# An antibody Fv against a Bacillaceae SCP2 domain-containing protein

A phenylalanine on a loop, surrounded by the antibody's light chain, is the landmark of this site on an SCP2 domain-containing protein from Bacillaceae.

Target sequence: MVELATAFIEEVKSNGHINQLLRGNAFSICIKSEIEEIPLLFRDGEITVHFPDPDQIYDAIITGPKERIYSILTGQEKLRDAITGSGITVKATFRKVLFLESLFFLCKVR

Starting Fv: VH: EVKLQESGPSLVKPSQTLSLTCSVTGDNVAIGFWSWIRQFPGNRLEYMGFVHGGGRTKYNPSLKSRISITRDTSKNQYYLDLNSVTTEDTAVYYCANLEDYYWGQGTTVTVSS VL: DIELTQSPATLSVTPGNSVSISCRASQSVESKGGLPLLFWYQQKSHESPRLLIKYGRMLMSGIPSRFSGSGSGTDFTLSINSVETEDLAVYFCQQSVQLPYTFGGGTKLEIK

Predicted complex (target, then binder):
């Protein structure tokens, strides 16, 4: 999962359109698969990978099979489509789900 | 249950190309990062590189002129080609997925005249 | 390249005693967020490596709790509390913070 997170972060850094979408935003998410949990912190266009903390409150928690997480983070599948049909659950406000969907779908990791 | 299995020649002559196959069952080579790692006599491990399921590669700079890692998603396999081998390339070769922490059993390759 | 230096190269221990294995990196192996990309493997004779500890301190599922990891930055330790005869192996640290990924030279644990 860290390799996938790193690839996502690299794509965000190299894509000025995605980077501008993040500017002025500060929030945290946790991505959970069957094998690990990966916290990501977003601040001023920068994304950092952190140690899991069970006491941390996140703005969004995305849980699902690793294959579905890969499809979402590589921009191959929209987040809401994965929620309705694919075994992805998201604990977040609806506005945050829409924002994350736009962010992830614009990120085309090859 | 995920299984990675190396296959290829056990003996290769100096100056030839070493070609190995990793067959993957229980996982999808089209997704993730698929690595080759070798272990020399005396236990030293060397990371050789990966191919991503989308085809992108990254190699150890010490090998970059000699190494090629490719994949075939229809066969669910990925491959190592190492050109211009010498006796110093004698090692056990592993295929591995370091995201999910799976290793093959390893295959011993001897480079000798 | 990030060099990983393990010490000692060999340990010999009586079952029931505890041991520690050191891994020192030539530069930090932490992500920018402070996640150690440092891993500990066990390799028994004629087997491939098995991951014991990820991220410097997270015990993998199915690994006995007598194994633990600690450290940060450049200095990491694998500890085995109350060593058992099945722990006979070579132990390696590995970093994934930058390519090429590198391994420590190994520590051979022998059981008296």

Binder residues carry H: for the heavy chain or L: for the light, and unprefixed residues belong to the target. Numbering is sequential along each chain and follows no antibody scheme. The structures and outcomes here are all computed predictions, with no laboratory measurement behind them.

The landmark is Phe51, held between CDR-L1 and CDR-L2, with CDR-L1 also running along the strand from Thr48 to His50. The heavy chain covers the target's N-terminus and a helical surface bearing Lys66, Glu67 and Tyr70. Each variant is made from, and compared with, the best design so far, which we call the reference.

## H:Phe33Val

In CDR-H1, H:Phe33 rests against Glu3, Leu4 and Tyr70. The predicted effect of valine is unfavorable for binding, so phenylalanine stays. The variant cannot be placed reliably on the target, but a small branched side chain probably fails to span the helical patch that the ring covers.

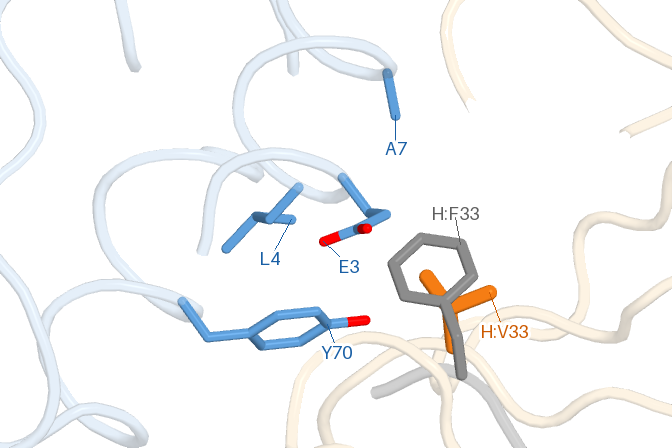
H:Phe33Val, with the old side chain in gray, the new one in orange, and target residues Glu3, Leu4, Ala7 and Tyr70 in blue. Throughout, dashed lines are the polar contacts of just the one model drawn; only those that persist from model to model count as bonds in the text.

## L:Arg57Leu

L:Arg57 of CDR-L2 lies against Phe51. With leucine, predicted affinity declines from the reference, and the mutation is dropped. There is no trustworthy pose to inspect. Arginine may offer the ring a longer reach or a flat, charged end that a purely aliphatic residue cannot supply.

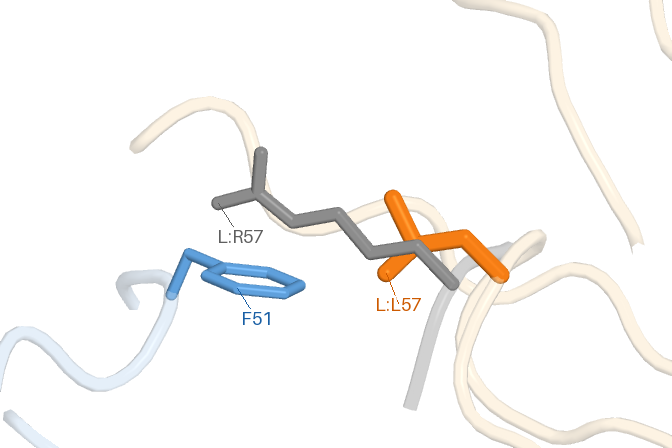
L:Arg57Leu beside the target's Phe51.

## H:Gly53Leu

H:Gly53 in CDR-H2 makes no consistent contact with the target. Changing it to leucine is a large gain for predicted binding, and this variant becomes the reference. The new side chain settles against Tyr70 and Thr74, probably burying a piece of helical surface that glycine leaves uncovered.

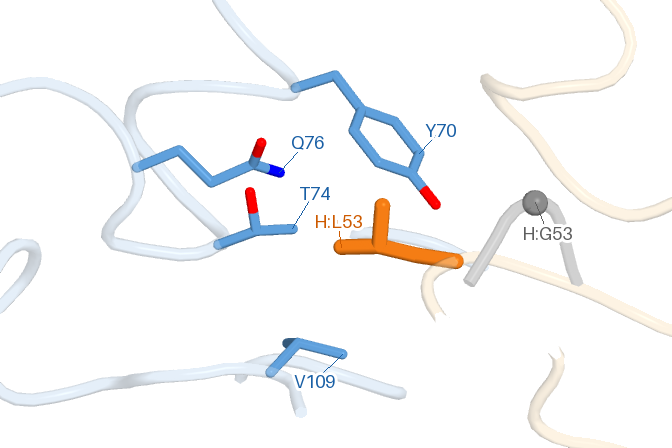
H:Gly53Leu with Tyr70, Thr74, Gln76 and Val109 of the target.

## H:Gly54Arg

Next door, H:Gly54 only grazes Arg110. For the arginine variant, modelled binding persists about unchanged, and glycine is kept. The long side chain merely brushes Gln76 and Arg110, apparently finding no partner for its charge.

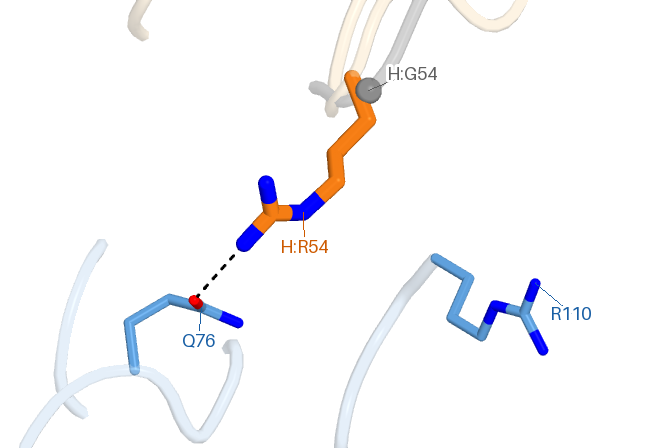
H:Gly54Arg near target residues Gln76 and Arg110.

## H:Glu99Asp

In the reference, H:Glu99 of CDR-H3 hydrogen-bonds to the Met1 backbone and leans on Glu3. The binder with aspartate is a stronger predicted hit and takes over as the reference.

The residue now hydrogen-bonds to the backbone from Met1 through Leu4 and to Tyr70. Elsewhere, H:Phe33 picks up Ala7, H:His52 meets Arg110, and H:Asp100 packs against Lys66. The first turn of a helix has unpaired amide groups, and the shorter side chain probably fits them better, enough to offset the nearby negative charge of Glu3.

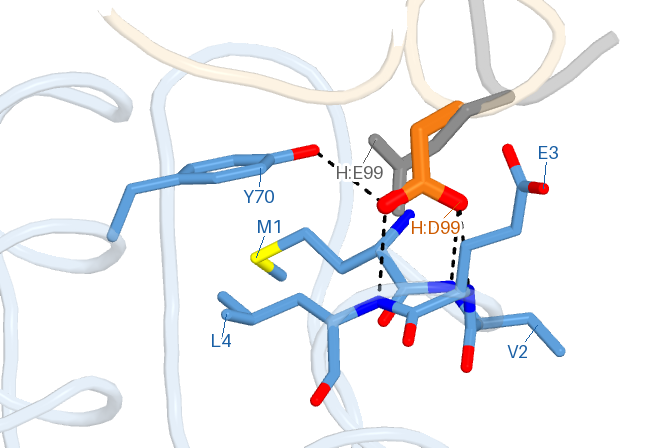
H:Glu99Asp with the target's Met1 through Leu4 and Tyr70.

## L:Ser31Asn

L:Ser31 in CDR-L1 forms a hydrogen bond to the Val49 backbone. Asparagine is computed to be neutral for binding and is not carried forward. It makes the same bond, which suggests that either small polar residue can serve. Farther away, H:Tyr101 gains contact with Ile35, while L:Lys54 loses its bond to the Ile35 backbone and L:Tyr55 leaves Ile38.

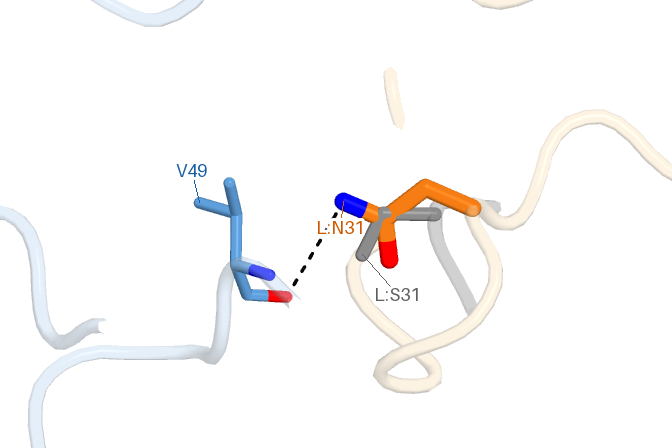
L:Ser31Asn next to the target's Val49.

## H:Asp27Glu

H:Asp27 of CDR-H1 forms a salt bridge with Lys66. With glutamate, predicted affinity shows no real departure from the reference, so aspartate remains. The bridge survives, presumably because the flexible lysine accommodates an extra methylene in its partner.

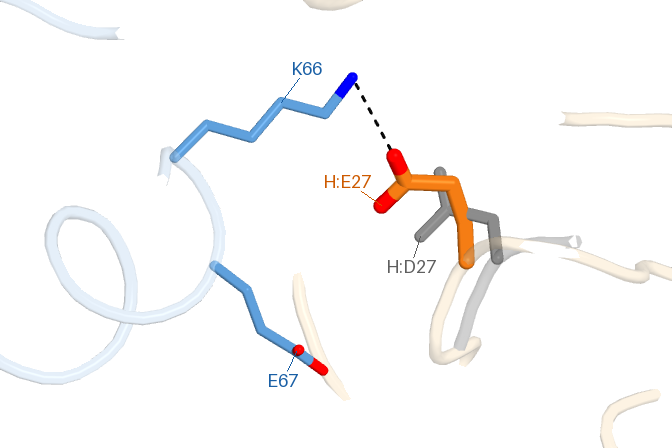
H:Asp27Glu with target residues Lys66 and Glu67.

## L:Lys32Asn

L:Lys32 in CDR-L1 lies on Thr48 and pairs with Glu46, while sitting close to the positive Lys13. Asparagine is binding-neutral in the prediction, and the reference stands. It keeps the Thr48 contact and hydrogen-bonds to the backbone of Ile47 and Val49, while heavy-chain contacts with Ala7 and Arg110 lapse. The new bonds and relief from repulsion may roughly repay the lost salt bridge.

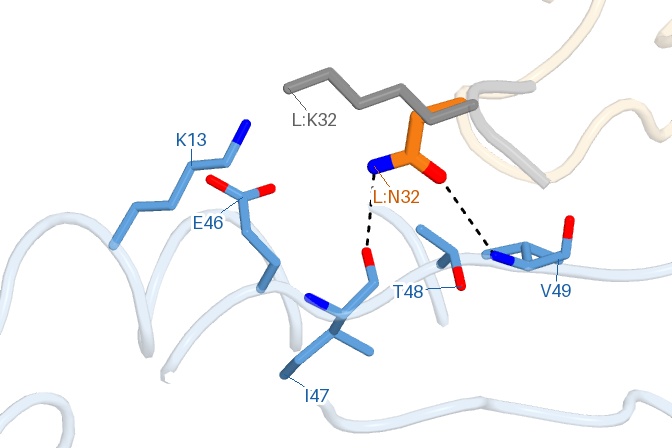
L:Lys32Asn among the target's Lys13 and Glu46 through Val49.

## L:Gly33Asp

L:Gly33 of CDR-L1 uses its backbone to hydrogen-bond with His50. For the aspartate variant, binding is expected to deteriorate sharply, and glycine stays. No dependable pose emerges. The loop may need a conformation that glycine adopts easily, or may have little room for a side chain beside the strand.

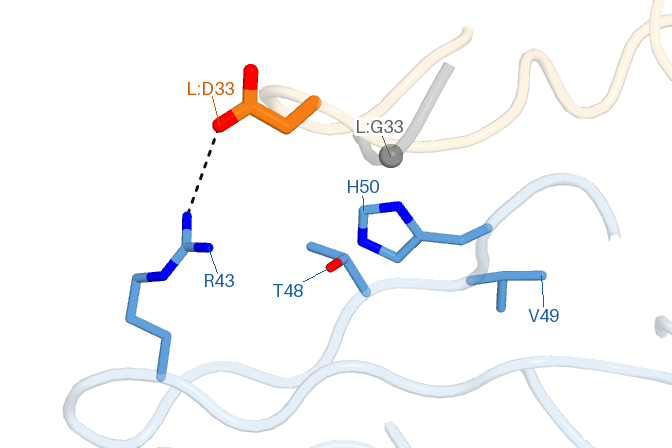
L:Gly33Asp with target residues Arg43, Thr48, Val49 and His50.

## L:Gly33Gln

The same glycine, bonded to His50, now becomes an uncharged glutamine. This binder is a far weaker predicted hit than the reference and is set aside. The His50 bond persists, but contacts shift elsewhere: Glu3 exchanges its hydrogen bond with L:Tyr101 for one with H:Tyr47, and L:Lys54 releases the Ile35 backbone. Since both substitutions fare badly, losing glycine is a likelier cause than adding charge.

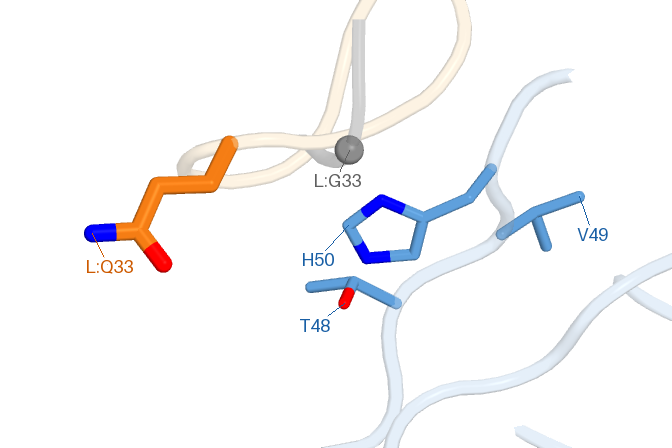
L:Gly33Gln alongside the target's Thr48, Val49 and His50.

## L:Pro36Ile

L:Pro36 is part of the CDR-L1 surface touching Phe51. Isoleucine has an unfavorable predicted effect on binding, so proline is retained. The new residue still meets Phe51, but L:Met58 no longer does. Proline's compact, rigid ring may help its neighbors fit around the phenylalanine.

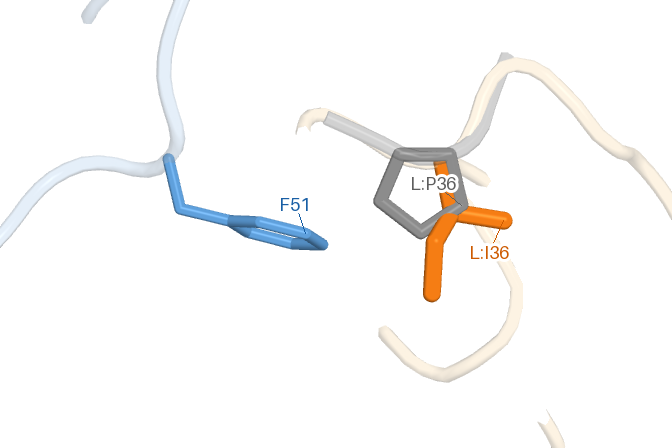
L:Pro36Ile and the target's Phe51.

## H:His52Tyr

H:His52 in CDR-H2 sits against Val109 and Arg110. With tyrosine, predicted affinity improves over the reference, and the mutation is carried forward.

The tyrosine itself only skims Ala7 and Glu10. However, H:Arg56 trades a hydrogen bond to the Arg110 backbone for a salt bridge with Glu11, and H:Asp99 loses both its close approach to the Glu3 charge and its bond to Leu4. The benefit may therefore be indirect, arising from a better arrangement of charges.

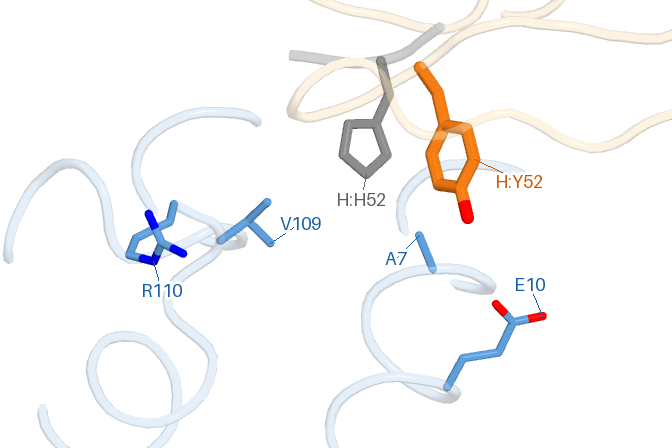
H:His52Tyr with Ala7, Glu10, Val109 and Arg110 of the target.

## H:Gly32Lys

H:Gly32 of CDR-H1 makes only glancing contact with Tyr70. Lysine here is a large loss for modelled binding and is discarded. It does pack against Tyr70, and H:Leu53 reaches Val109, but H:Ile31 loses Tyr70 and the salt bridge from H:Asp27 to Lys66 disappears. A long, positive side chain probably disturbs the way this loop sits on the helix.

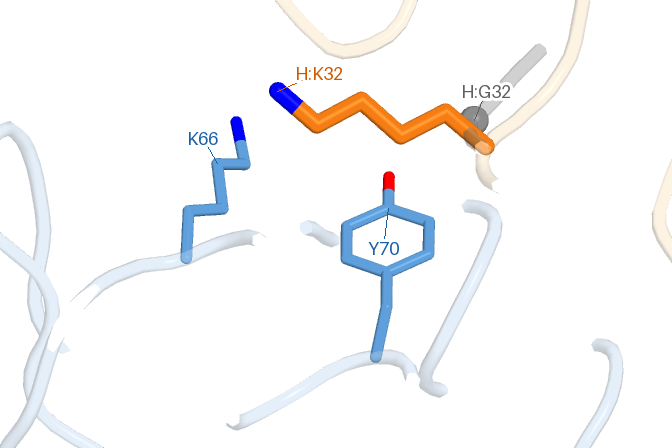
H:Gly32Lys near target residues Lys66 and Tyr70.

## L:Arg57Ala

Back in CDR-L2, L:Arg57, which flanks Phe51, is cut down to alanine. For this variant, binding is predicted to deteriorate, and arginine stays. Alanine has no stable contact with the target. Together with the leucine result, this suggests that arginine's length or its guanidinium group matters beside the ring.

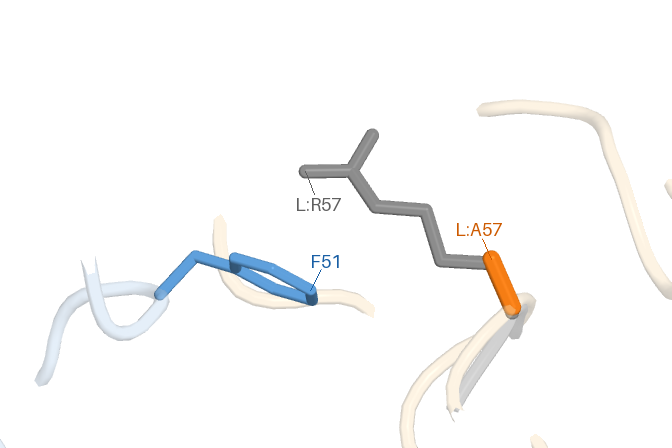
L:Arg57Ala shown with the target's Phe51.

## L:Tyr101Glu

L:Tyr101 in CDR-L3 both lies against Glu3 and hydrogen-bonds to it. The binder with glutamate is computed to be a much weaker hit, leaving the reference unchanged. Its pose is too uncertain to read, but replacing a hydrogen-bond donor with a carboxylate beside Glu3 would plausibly turn attraction into repulsion.

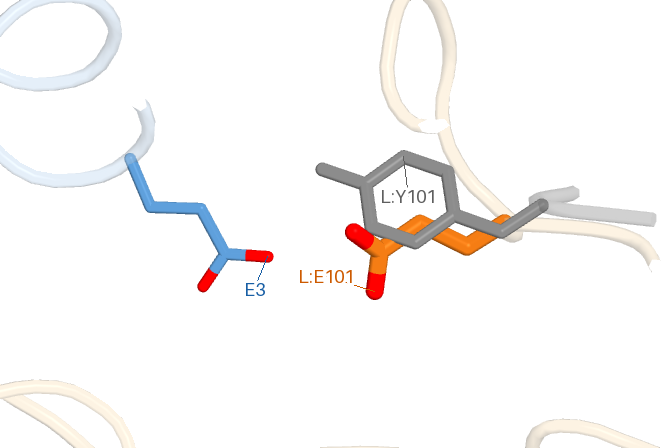
L:Tyr101Glu beside the target's Glu3.

## H:Leu53Ile

In the current reference, H:Leu53 of CDR-H2 rests on Thr74. The predicted effect of isoleucine is neutral, and leucine is kept. Isoleucine makes the same contact, so this spot seems to care more about hydrophobic bulk than about where the side chain branches.

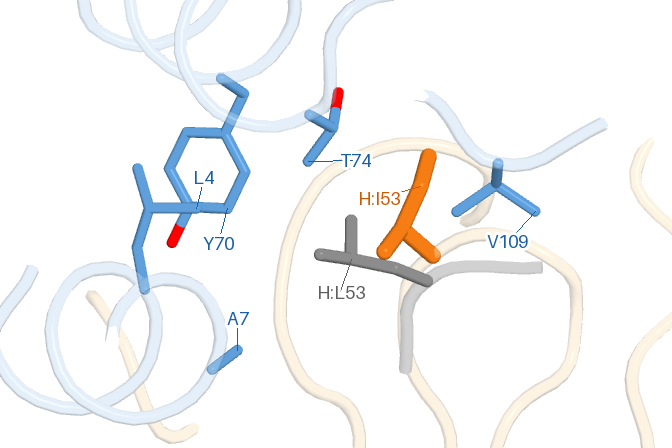
H:Leu53Ile with target residues Leu4, Ala7, Tyr70, Thr74 and Val109.

## H:Asp99Asn

H:Asp99 of CDR-H3, which hydrogen-bonds to Tyr70 in this reference, is changed to its neutral amide. Predicted affinity stays about level, and aspartate is retained. Asparagine keeps that bond and adds others along the backbone from Met1 to Leu4, while H:Tyr102 bonds to Lys66. These extra contacts bring no clear benefit, but the tie suggests that length matters more here than charge.

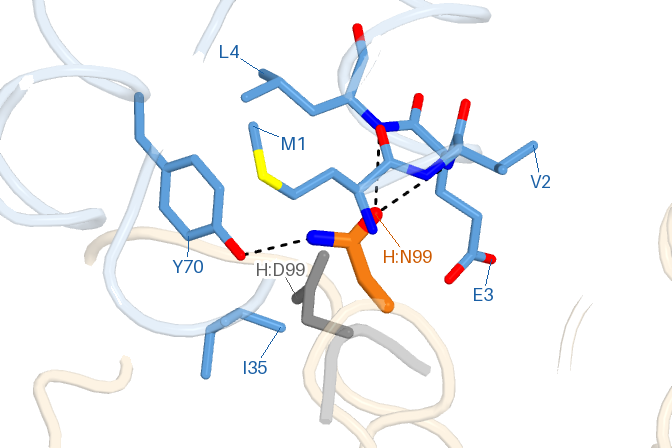
H:Asp99Asn with the target's Met1 through Leu4, Ile35 and Tyr70.

## L:Gly34Leu

L:Gly34 in CDR-L1 scarcely reaches Val49. Leucine is a predicted loss for binding and is not adopted. It only brushes Val49 and Phe51, while L:Ser31 loses its bond to Val49 and both L:Gly33 and L:Leu35 let go of His50. The added bulk probably shifts the loop away from the strand.

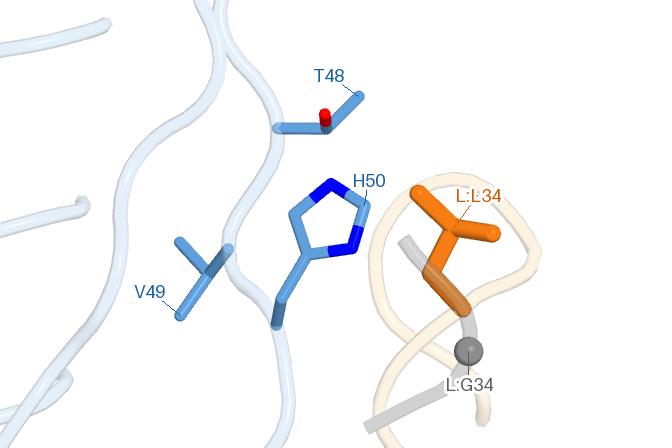
L:Gly34Leu alongside target residues Thr48, Val49 and His50.

## The design with H:His52Tyr, H:Gly53Leu and H:Glu99Asp

The best design carries these three heavy-chain mutations and the original light chain. It is predicted to bind far better than the starting Fv, with moderate confidence in the modelled interface.

Final Fv: VH: EVKLQESGPSLVKPSQTLSLTCSVTGDNVAIGFWSWIRQFPGNRLEYMGFVYLGGRTKYNPSLKSRISITRDTSKNQYYLDLNSVTTEDTAVYYCANLDDYYWGQGTTVTVSS VL: DIELTQSPATLSVTPGNSVSISCRASQSVESKGGLPLLFWYQQKSHESPRLLIKYGRMLMSGIPSRFSGSGSGTDFTLSINSVETEDLAVYFCQQSVQLPYTFGGGTKLEIK

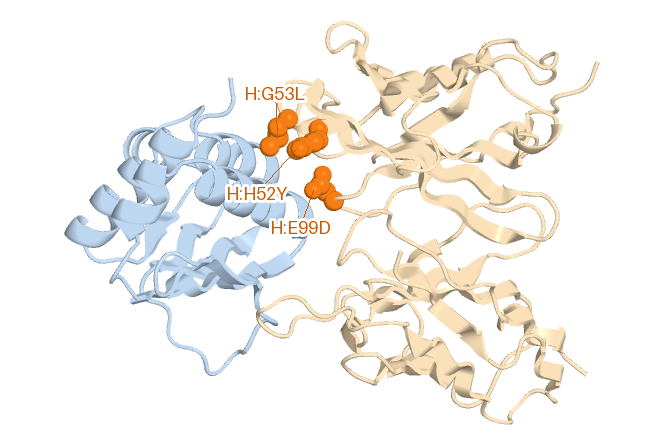
The whole final complex, with the target in pale blue, the binder in pale orange, and the side chains that differ from the start as orange spheres.

## What this target wants from a binder

On the helical side, the predictions favor the aromatic ring of H:Phe33 over Glu3, Leu4 and Tyr70, and leucine or isoleucine at H:53 against Thr74. They favor a short polar residue, aspartate or asparagine, at H:99 between Tyr70 and the N-terminus. Tyrosine is preferred to histidine at H:52, perhaps through its effect on neighbors, and L:Tyr101 suits Glu3. Either acidic residue at H:27 can pair with Lys66.

Around Phe51, the predictions favor keeping L:Pro36 and L:Arg57. L:Leu35, L:Tyr55 and L:Met58 complete that cluster, though no variant tests them. Along the adjoining strand, L:31 and L:32 each tolerate asparagine, which can bond to the target's backbone.

The changes they disfavor are a small aliphatic residue at H:33, aliphatic replacements for L:Arg57, an acid at L:101, and the side chains tried in place of H:Gly32, L:Gly33 and L:Gly34. Filling out a glycine appears to pay only where the new side chain reaches open target surface without dislodging the contacts its loop already makes.